Researcher: The target is the SAM-dependent MTase TRM10-type domain of tRNA (guanine(9)-N1)-methyltransferase from Debaryomyces hansenii.

Target sequence: RAKVAPQEQIDTDVKIIMDCEFDSLMNDKEIVSLSNQITRSYSAKKHSTYDVQLDITSFNKNLKKRFEKAIPQYDKWTNVTFVENDKLEDILPMDDKQALSKYVYLTADTDEVIDTLEPHHTYIIGGIVDKNRYKNLCLNKAQSLGLKIGRLPIDKFIKMNGRQVLATSHVFELCCKWFENDKDWGKAFNEVLPPRKVKG

Starting minibinder: MNSYYSFEAELEDEHKGFFDYLVEDAEEEGKPITLAQFAKFFNNELEPYGKKVSLSLIKRILKKAKDPDQLFDYFFEFLLGMTEEELEEYVEEN

The predicted pose of the binder on its target:
Amino acid sequence: RAKVAPQEQIDTDVKIIMDCEFDSLMNDKEIVSLSNQITRSYSAKKHSTYDVQLDITSFNKNLKKRFEKAIPQYDKWTNVTFVENDKLEDILPMDDKQALSKYVYLTADTDEVIDTLEPHHTYIIGGIVDKNRYKNLCLNKAQSLGLKIGRLPIDKFIKMNGRQVLATSHVFELCCKWFENDKDWGKAFNEVLPPRKVKG
Amino acid sequence: MNSYYSFEAELEDEHKGFFDYLVEDAEEEGKPITLAQFAKFFNNELEPYGKKVSLSLIKRILKKAKDPDQLFDYFFEFLLGMTEEELEEYVEEN
């Protein structure tokens, strides 16, 4: 599992924004969990043969404090951008409808399925750990901003794996593995979450 | 896509991922993980749970462990609910 130098990675022209504007909704354990998920996403990015761009946005409250305390070297991470904007819309082309149409907020709370990750597109995932207690949170936010909304075609694999939802880090890793596995969602899913026994 | 599945399964994977990142980061600098780094990992990850472990026990864990995976196993068993005394006994038995 050697790291792949950035110049050796195949450019996908796909960006993932991890939207961390939900900081105040999380307790200390959830902040640690999100921090570790971002770290896992960075590790996945460094080992991928493909370059899926990753921005961590609204990075400005308890999550930032956690990083400064536990992972102060994060400011030396390469090829990942931490953006300290307040709101997600502060960094989106809100005044250009055509440009905005290239942004898709991913959420399980919609019936709109997208089958592929398209070049020149940005896919936004909610950077929140909430144990699914905030129903429609990301959907409602995306709708209020006029963003396209979509769901990845992976629900059957989640159910077969014994799960009902995915963590934020799984979504990013899945996107990387999708490119690596000939754009086959099932193969990508099995690499990210192989069957494992859960101990009680 | 912004939710959990199993508390325990996801919890282990998240802490393991961060631990593996720290091990990899140390190896890139040509150094094994240090007592200071392991102590920092241990206490930073335990703080939200209201737990602490003495430096002397952390030092014994680091000395006793055969490889990084065993280091993580000692940490995770403590997170799951061992007392410090139970962890000390567990370290001495393994």
């Amino acid at each position: 599992r050697a790291k792949v130098a950035p110049q050796e990675q195949i450019d996908t022209d796909v960006k993932i924004i991890m939207d961390c504007e939900f900081d105040s909704l999380m307790n200390d354990k959830e902040i640690v969990s999100l921090s570790n998920q971002i770290t896992r996403s960075y590790s996945a990015k460094k080992h991928s043969t493909y370059d899926v761009q990753l921005d961590i946005t609204s990075f400005n409250k308890n999550l930032k404090k956690r990083f400064e305390k536990a992972i102060p070297q994060y400011d030396k991470w390469t090829n990942v951008t931490f953006v300290e904007n307040d709101k997600l819309e502060d960094i989106l082309p809100m005044d250009d409808k055509q440009a905005l149409s290239k942004y898709v907020y991913l959420t399980a709370d919609t019936d709109e399925v997208i089958d592929t990750l398209e070049p020149h597109h940005t896919y936004i995932i909610g950077g929140i750990v909430d144990k699914n207690r905030y129903k429609n949170l990301c959907l409602n936010k995306a709708q209020s901003l006029g963003l396209k909304i979509g769901r990845l075609p992976i629900d059957k694999f989640i159910k077969m794996n014994g799960r009902q939802v995915l963590a934020t880090s799984h979504v990013f890793e899945l996107c990387c593995k999708w490119f690596e596995n000939d754009k086959d969602w099932g193969k990508a899913f099995n690499e990210v979450l192989p069957p494992r026994k859960v101990k009680g | 896509m912004n939710s959990y599945y199993s508390f325990e399964a996801e919890l282990e994977d998240e802490h393991k991922g961060f631990f593996d990142y720290l091990v990899e980061d140390a190896e890139e600098e040509g150094k094994p993980i240090t007592l200071a780094q392991f102590a920092k990992f241990f206490n930073n990850e335990l703080e939200p749970y209201g737990k602490k472990v003495s430096l002397s026990l952390i030092k014994r864990i680091l000395k006793k462990a055969k490889d990084p995976d065993q280091l993580f196993d000692y940490f995770f068993e403590f997170l799951l609910g061992m007392t410090e005394e139970e962890l000390e006994e567990y370290v001495e038995e393994n």

Modeller: All structures and binding outcomes here are computed, and none is measured.

Researcher: What do F7E and F18L, both in the binder's first helix, do together?

Modeller: They are predicted to boost binding greatly, making this mutant the running best. F7 lies against target K131, whereas E7 has no steady partner in this model. F18 covers target N36, T39, A70 and I71; the smaller leucine keeps only N36 and I71, and binder Y21 also leaves I71. These losses do not explain the gain, and neither replacement can take the credit alone.

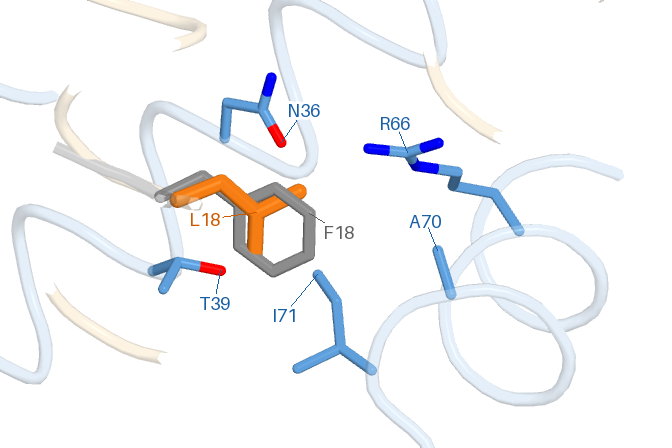
Binder F18L, with the old side chain gray, the new one orange, and target N36, T39, R66, A70 and I71 blue. These views use one predicted model apiece and draw its polar contacts as dashes; the discussion ignores those that don't recur across predictions.

Researcher: What about L18H, with P48V in the second helix?

Modeller: This mutant is expected to be a slightly stronger binder and becomes the running best. Histidine retains leucine's packing and adds hydrogen bonds to target N36 and R66. Valine keeps proline's contacts with target D28 and K29 and also reaches the nonpolar V32. The pose shifts too, so the source of the small gain is uncertain.

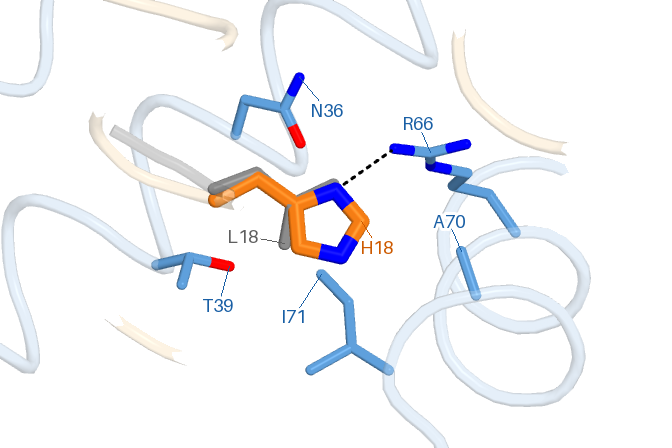
Binder L18H with target N36, T39, R66, A70 and I71.

Researcher: Suppose V48P restores the proline, alongside D13I in the first helix?

Modeller: The pair is predicted to be deleterious and is dropped. Isoleucine rests against target R40, which aspartate only grazes. Proline meets the same target residues as valine here, but hydrogen bonds disappear from binder H18 to target R66 and from binder K40 to the backbone of target K69.

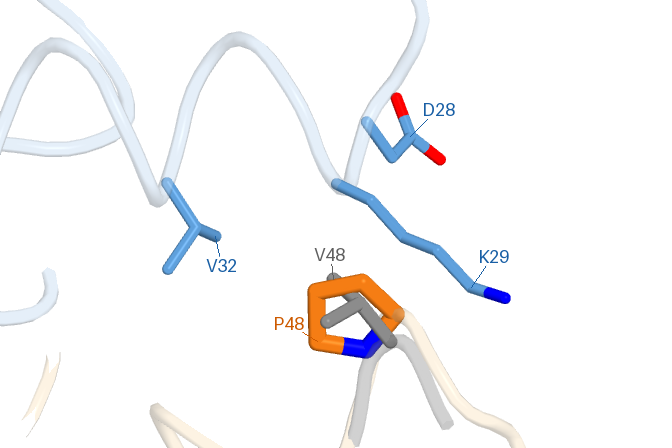
Binder V48P with target D28, K29 and V32.

Researcher: And V48P paired with A9Q, in the first helix?

Modeller: That is also predicted to diminish binding, so V48 stays. A9 has no consistent contact, and glutamine only brushes target R196. The same hydrogen bonds to target R66 and K69 vanish. Proline is the shared replacement, which suggests that its rigid ring and missing backbone NH alter how the second helix sits, though it never appears alone.

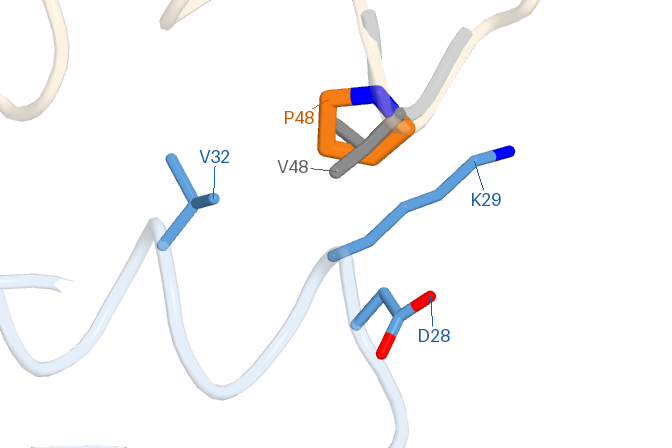
Binder V48P in this mutant, beside target D28, K29 and V32.

Researcher: How do E28W in the first helix and N44D in the second fare?

Modeller: The mutant is expected to be a weaker binder, and neither is kept. Tryptophan still touches target K3 but cannot make glutamate's salt bridges to K3 and K46. Aspartate trades asparagine's packing against target K69 for a salt bridge. That may not offset the lost charge pairs and binder H18's lost hydrogen bonds.

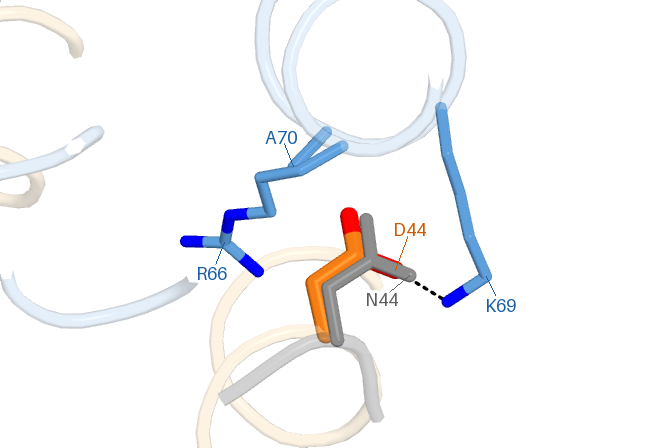
Binder N44D with target R66, K69 and A70.

Researcher: What follows from N2I in the N-terminal loop and E24Y in the first helix?

Modeller: They are predicted to diminish binding, leaving the running best unchanged. E24 forms a salt bridge with target K46 and a hydrogen bond with H47; uncharged tyrosine has only a backbone hydrogen bond to target K3. Position 2 exchanges packing against target M160 for a glancing contact with F157, and the pose moves.

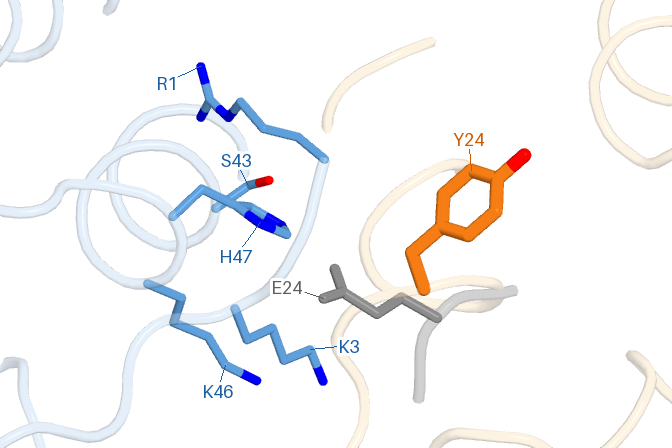
Binder E24Y with target R1, K3, S43, K46 and H47.

Researcher: What if D13I comes with H18L?

Modeller: This combination is predicted to be beneficial and becomes the running best. Where aspartate hardly reaches target R40, isoleucine lies against R40 and R196, plausibly using the arginines' nonpolar stems. Leucine gives up histidine's hydrogen bonds but still meets target N36 and I71. The binder's loop also gains contacts: N2 pairs with the backbone of target V165, and Y4 settles against target L166 and F189. Either replacement, or both, could be responsible.

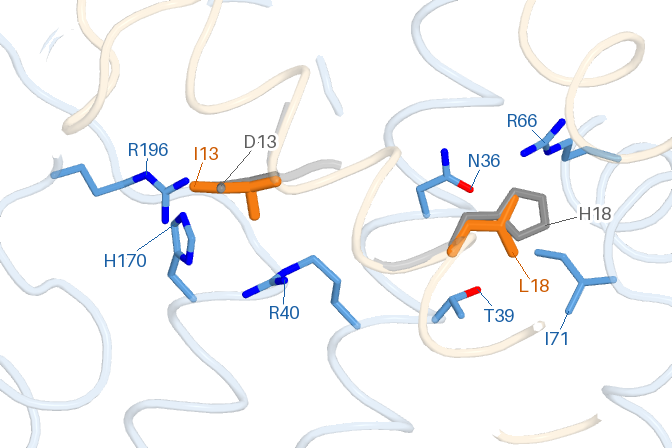
Binder H18L and D13I with target residues including N36, R40, R66, I71 and R196.

Researcher: From there, what about Y4W in the loop, plus L18H?

Modeller: It is expected to be a far weaker binder and is set aside. In the running best, Y4 sits among hydrophobic target residues I158, L166, F189 and L193. Tryptophan may be too bulky there, but the mutant cannot be placed reliably on the target, so neither new side chain's contacts can be read.

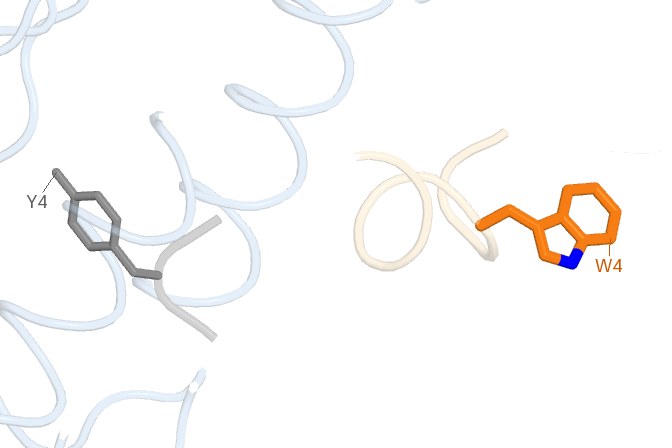
Binder Y4W, with the old binder overlaid on the new pose and no target residue near enough to draw.

Researcher: And leucines in the loop, S3L and Y4L?

Modeller: These are predicted to be slightly deleterious and are not retained. L4 leaves tyrosine's hydrophobic patch and merely skims target R196 and V198. However, L3 reaches target M160, F189 and P195, whereas serine makes little contact. That nonpolar packing may partly compensate.

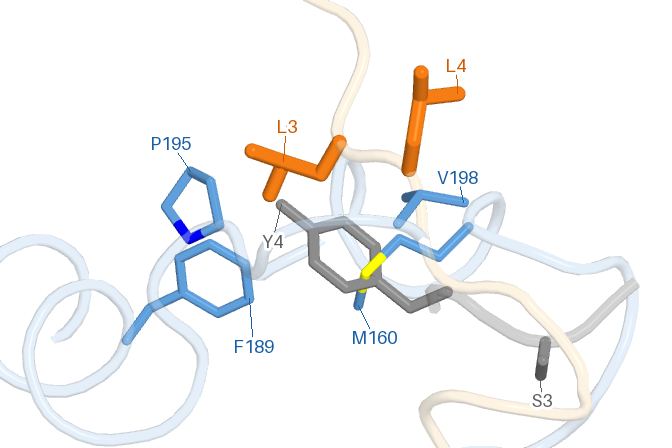
Binder Y4L and S3L with target M160, F189, P195 and V198, the old binder overlaid on the new pose.

Researcher: What happens with I13E and G17A, both in the first helix?

Modeller: The pair is predicted to be roughly neutral, so the running best stands. Glutamate replaces isoleucine's packing with a salt bridge to target R40 and a hydrogen bond to H170. Alanine's methyl group meets R40, which glycine scarcely touches. These gains may balance binder Y4's departure from target L166 and F189.

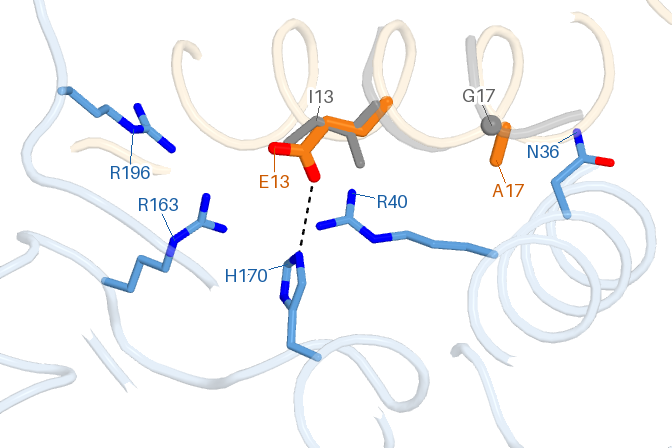
Binder I13E and G17A with target N36, R40, R163, H170 and R196.

Researcher: How about I13H together with N44F?

Modeller: Those replacements are predicted to diminish binding sharply, and both are discarded. Histidine hydrogen-bonds to target R40 but lacks isoleucine's contact with R196. Phenylalanine keeps asparagine's contact with target K69 and loses A70. The binder shifts and sheds some loop contacts, perhaps because one of the new rings fits poorly.

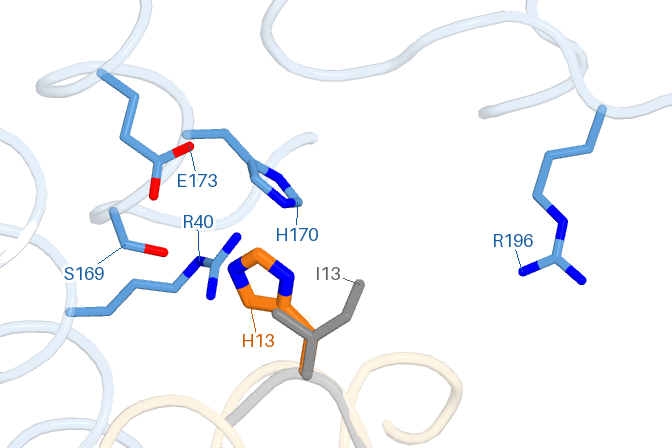
Binder I13H with target R40, S169, H170, E173 and R196.

Researcher: What does Y4F do in combination with E24Y?

Modeller: The mutant is expected to be a much weaker binder and goes no further. Although phenylalanine lacks only tyrosine's hydroxyl, in the shifted pose it leaves target I158, L166 and F189 and lies along N161 and L193 to R196. Y24 again forfeits the bonds to target K46 and H47, so the hydroxyl alone cannot be blamed.

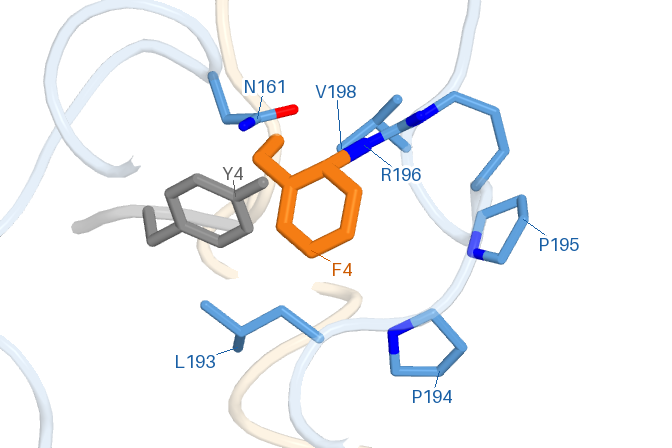
Binder Y4F with target N161, L193 to R196 and V198, the old binder overlaid on the new pose.

Researcher: And Y5Q in the loop, with D25L in the first helix?

Modeller: Together they are predicted to be strongly deleterious, and neither carries forward. Y5 rests against target L193 and R196 and hydrogen-bonds to the backbone of P194, while glutamine finds no lasting partner. Leucine makes fuller contact with target Q73 than aspartate does, apparently too little to make up for the rearranged loop.

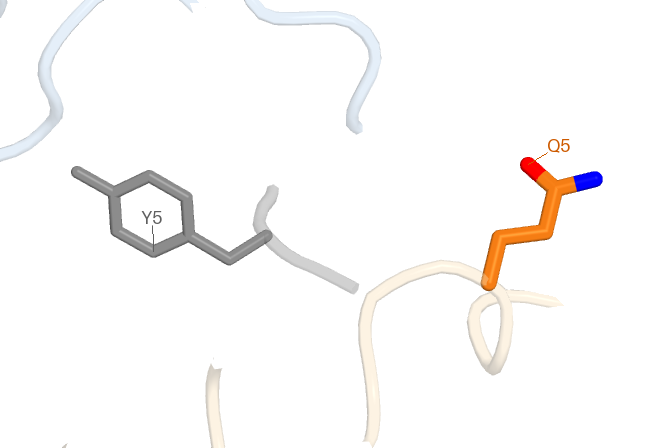
Binder Y5Q, with the old binder overlaid on the new pose and no target residue within drawing range.

Researcher: What comes of E10V and G17D in the first helix?

Modeller: They are predicted to diminish binding, so the running best holds. Valine cannot form glutamate's hydrogen bond to target H170. Aspartate adds packing and a salt bridge at target R40, where glycine offers little, but binder Y4 loses target L166 and F189. The new charge pair seems insufficient to cover these losses.

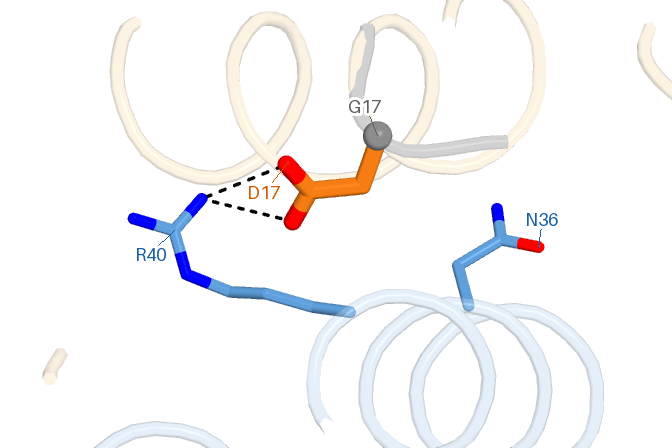
Binder G17D with target N36 and R40.

Researcher: What about Y5F and E10Q?

Modeller: These are predicted to be about neutral and are not adopted. Phenylalanine loses tyrosine's hydrogen bond but finds packing against target H170, P194 and V198. Glutamine only brushes H170 instead of bonding to it. This suggests that the ring at position 5 matters more than its hydroxyl, and that E10's hydrogen bond is dispensable here.

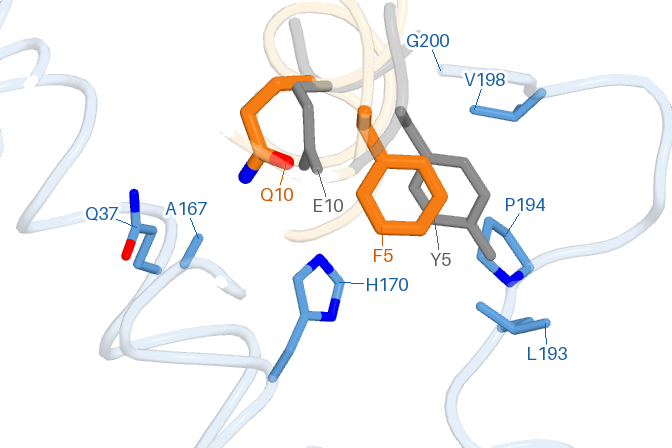
Binder Y5F and E10Q with target residues including Q37, H170, L193, P194 and V198.

Researcher: How does N2W fare with H15S in the first helix?

Modeller: This is expected to be a weaker binder, so N2 and H15 remain. Tryptophan spreads over target residues including F157, M160, F189 and L193, giving up asparagine's backbone pairing with V165. Binder Y4 loses target L166, F189 and L193, so the rings may compete for one patch. Position 15 only grazes the target either way.

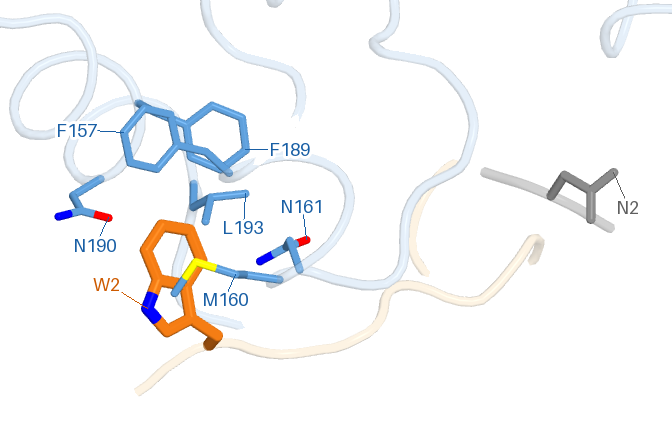
Binder N2W with target F157, M160, N161, F189, N190 and L193, the old binder overlaid on the new pose.

Researcher: What if Y5Q is paired with E14N in the first helix?

Modeller: The pair is predicted to diminish binding greatly and is left behind. Glutamine again loses tyrosine's packing and hydrogen bond. E14 hydrogen-bonds to both target S33 and Q37, while the shorter asparagine reaches only S33. Since the other Y5Q mutant also fares very poorly, the cost of E14N itself is unclear.

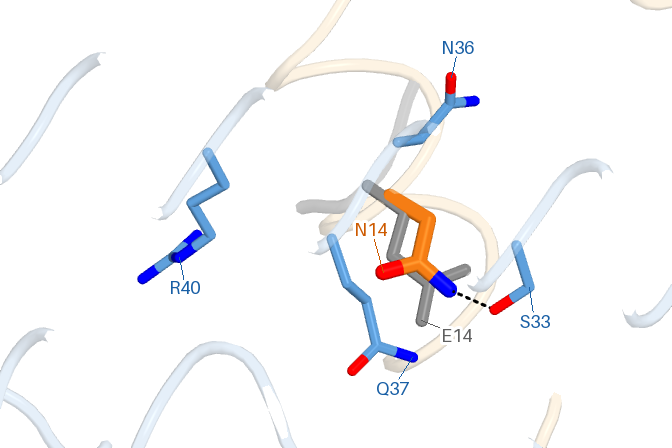
Binder E14N with target S33, N36, Q37 and R40.

Researcher: And S3T in the loop, with E45Q in the second helix?

Modeller: They are predicted to be highly deleterious, and neither is kept. Glutamine preserves the hydrogen bond to target N36, but glutamate's salt bridge with R66 becomes a hydrogen bond. Threonine, like serine, makes little contact, yet the loop rearranges and binder Y4 leaves target L166 and F189. The lost charge, the displaced loop or both may account for the drop.

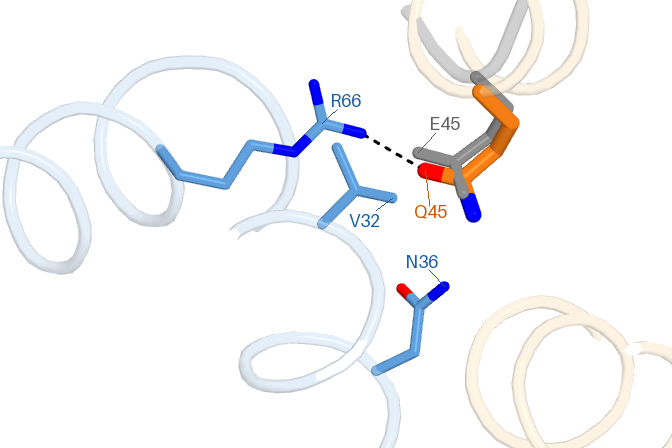
Binder E45Q with target V32, N36 and R66.

Researcher: Which design is best overall?

Modeller: The one carrying F7E, D13I, F18L and P48V, which is expected to be a far stronger binder than the start.

Its sequence: MNSYYSEEAELEIEHKGLFDYLVEDAEEEGKPITLAQFAKFFNNELEVYGKKVSLSLIKRILKKAKDPDQLFDYFFEFLLGMTEEELEEYVEEN

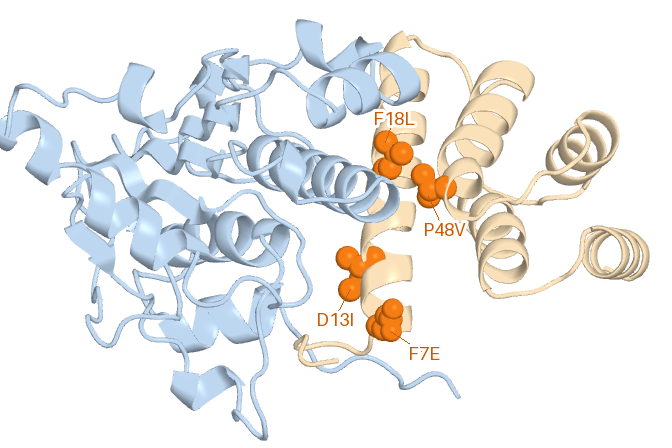
The whole final complex, with the target pale blue, the binder pale orange and side chains that differ from the start as orange spheres.

Researcher: What does this target want from a binder?

Modeller: Replacements come in pairs, so preferences at single positions are inferences. The predictions favor aliphatic side chains at binder L18, against target N36 and I71; V48, against target D28, K29 and V32; and I13, against target R40 and R196, although glutamate there is tolerated alongside A17. In the loop, they favor tyrosine at 4 for the target's I158, L166, F189 and L193 patch, and tyrosine or phenylalanine at 5. Binder Y21, never varied, contributes a ring against target T39, Y42 and W77.

Around these, the predictions favor glutamates facing basic and polar groups: binder E14 at target S33 and Q37, E24 at target K46 and H47, E28 at target K3, and E45 at target R66. In the final model, binder E7 also pairs with target K131. They disfavor mutants that remove the charge at 14, 24, 28 or 45, or that carry proline at 48, glutamine at 5, tryptophan at 2 or 4, or aspartate or phenylalanine at 44.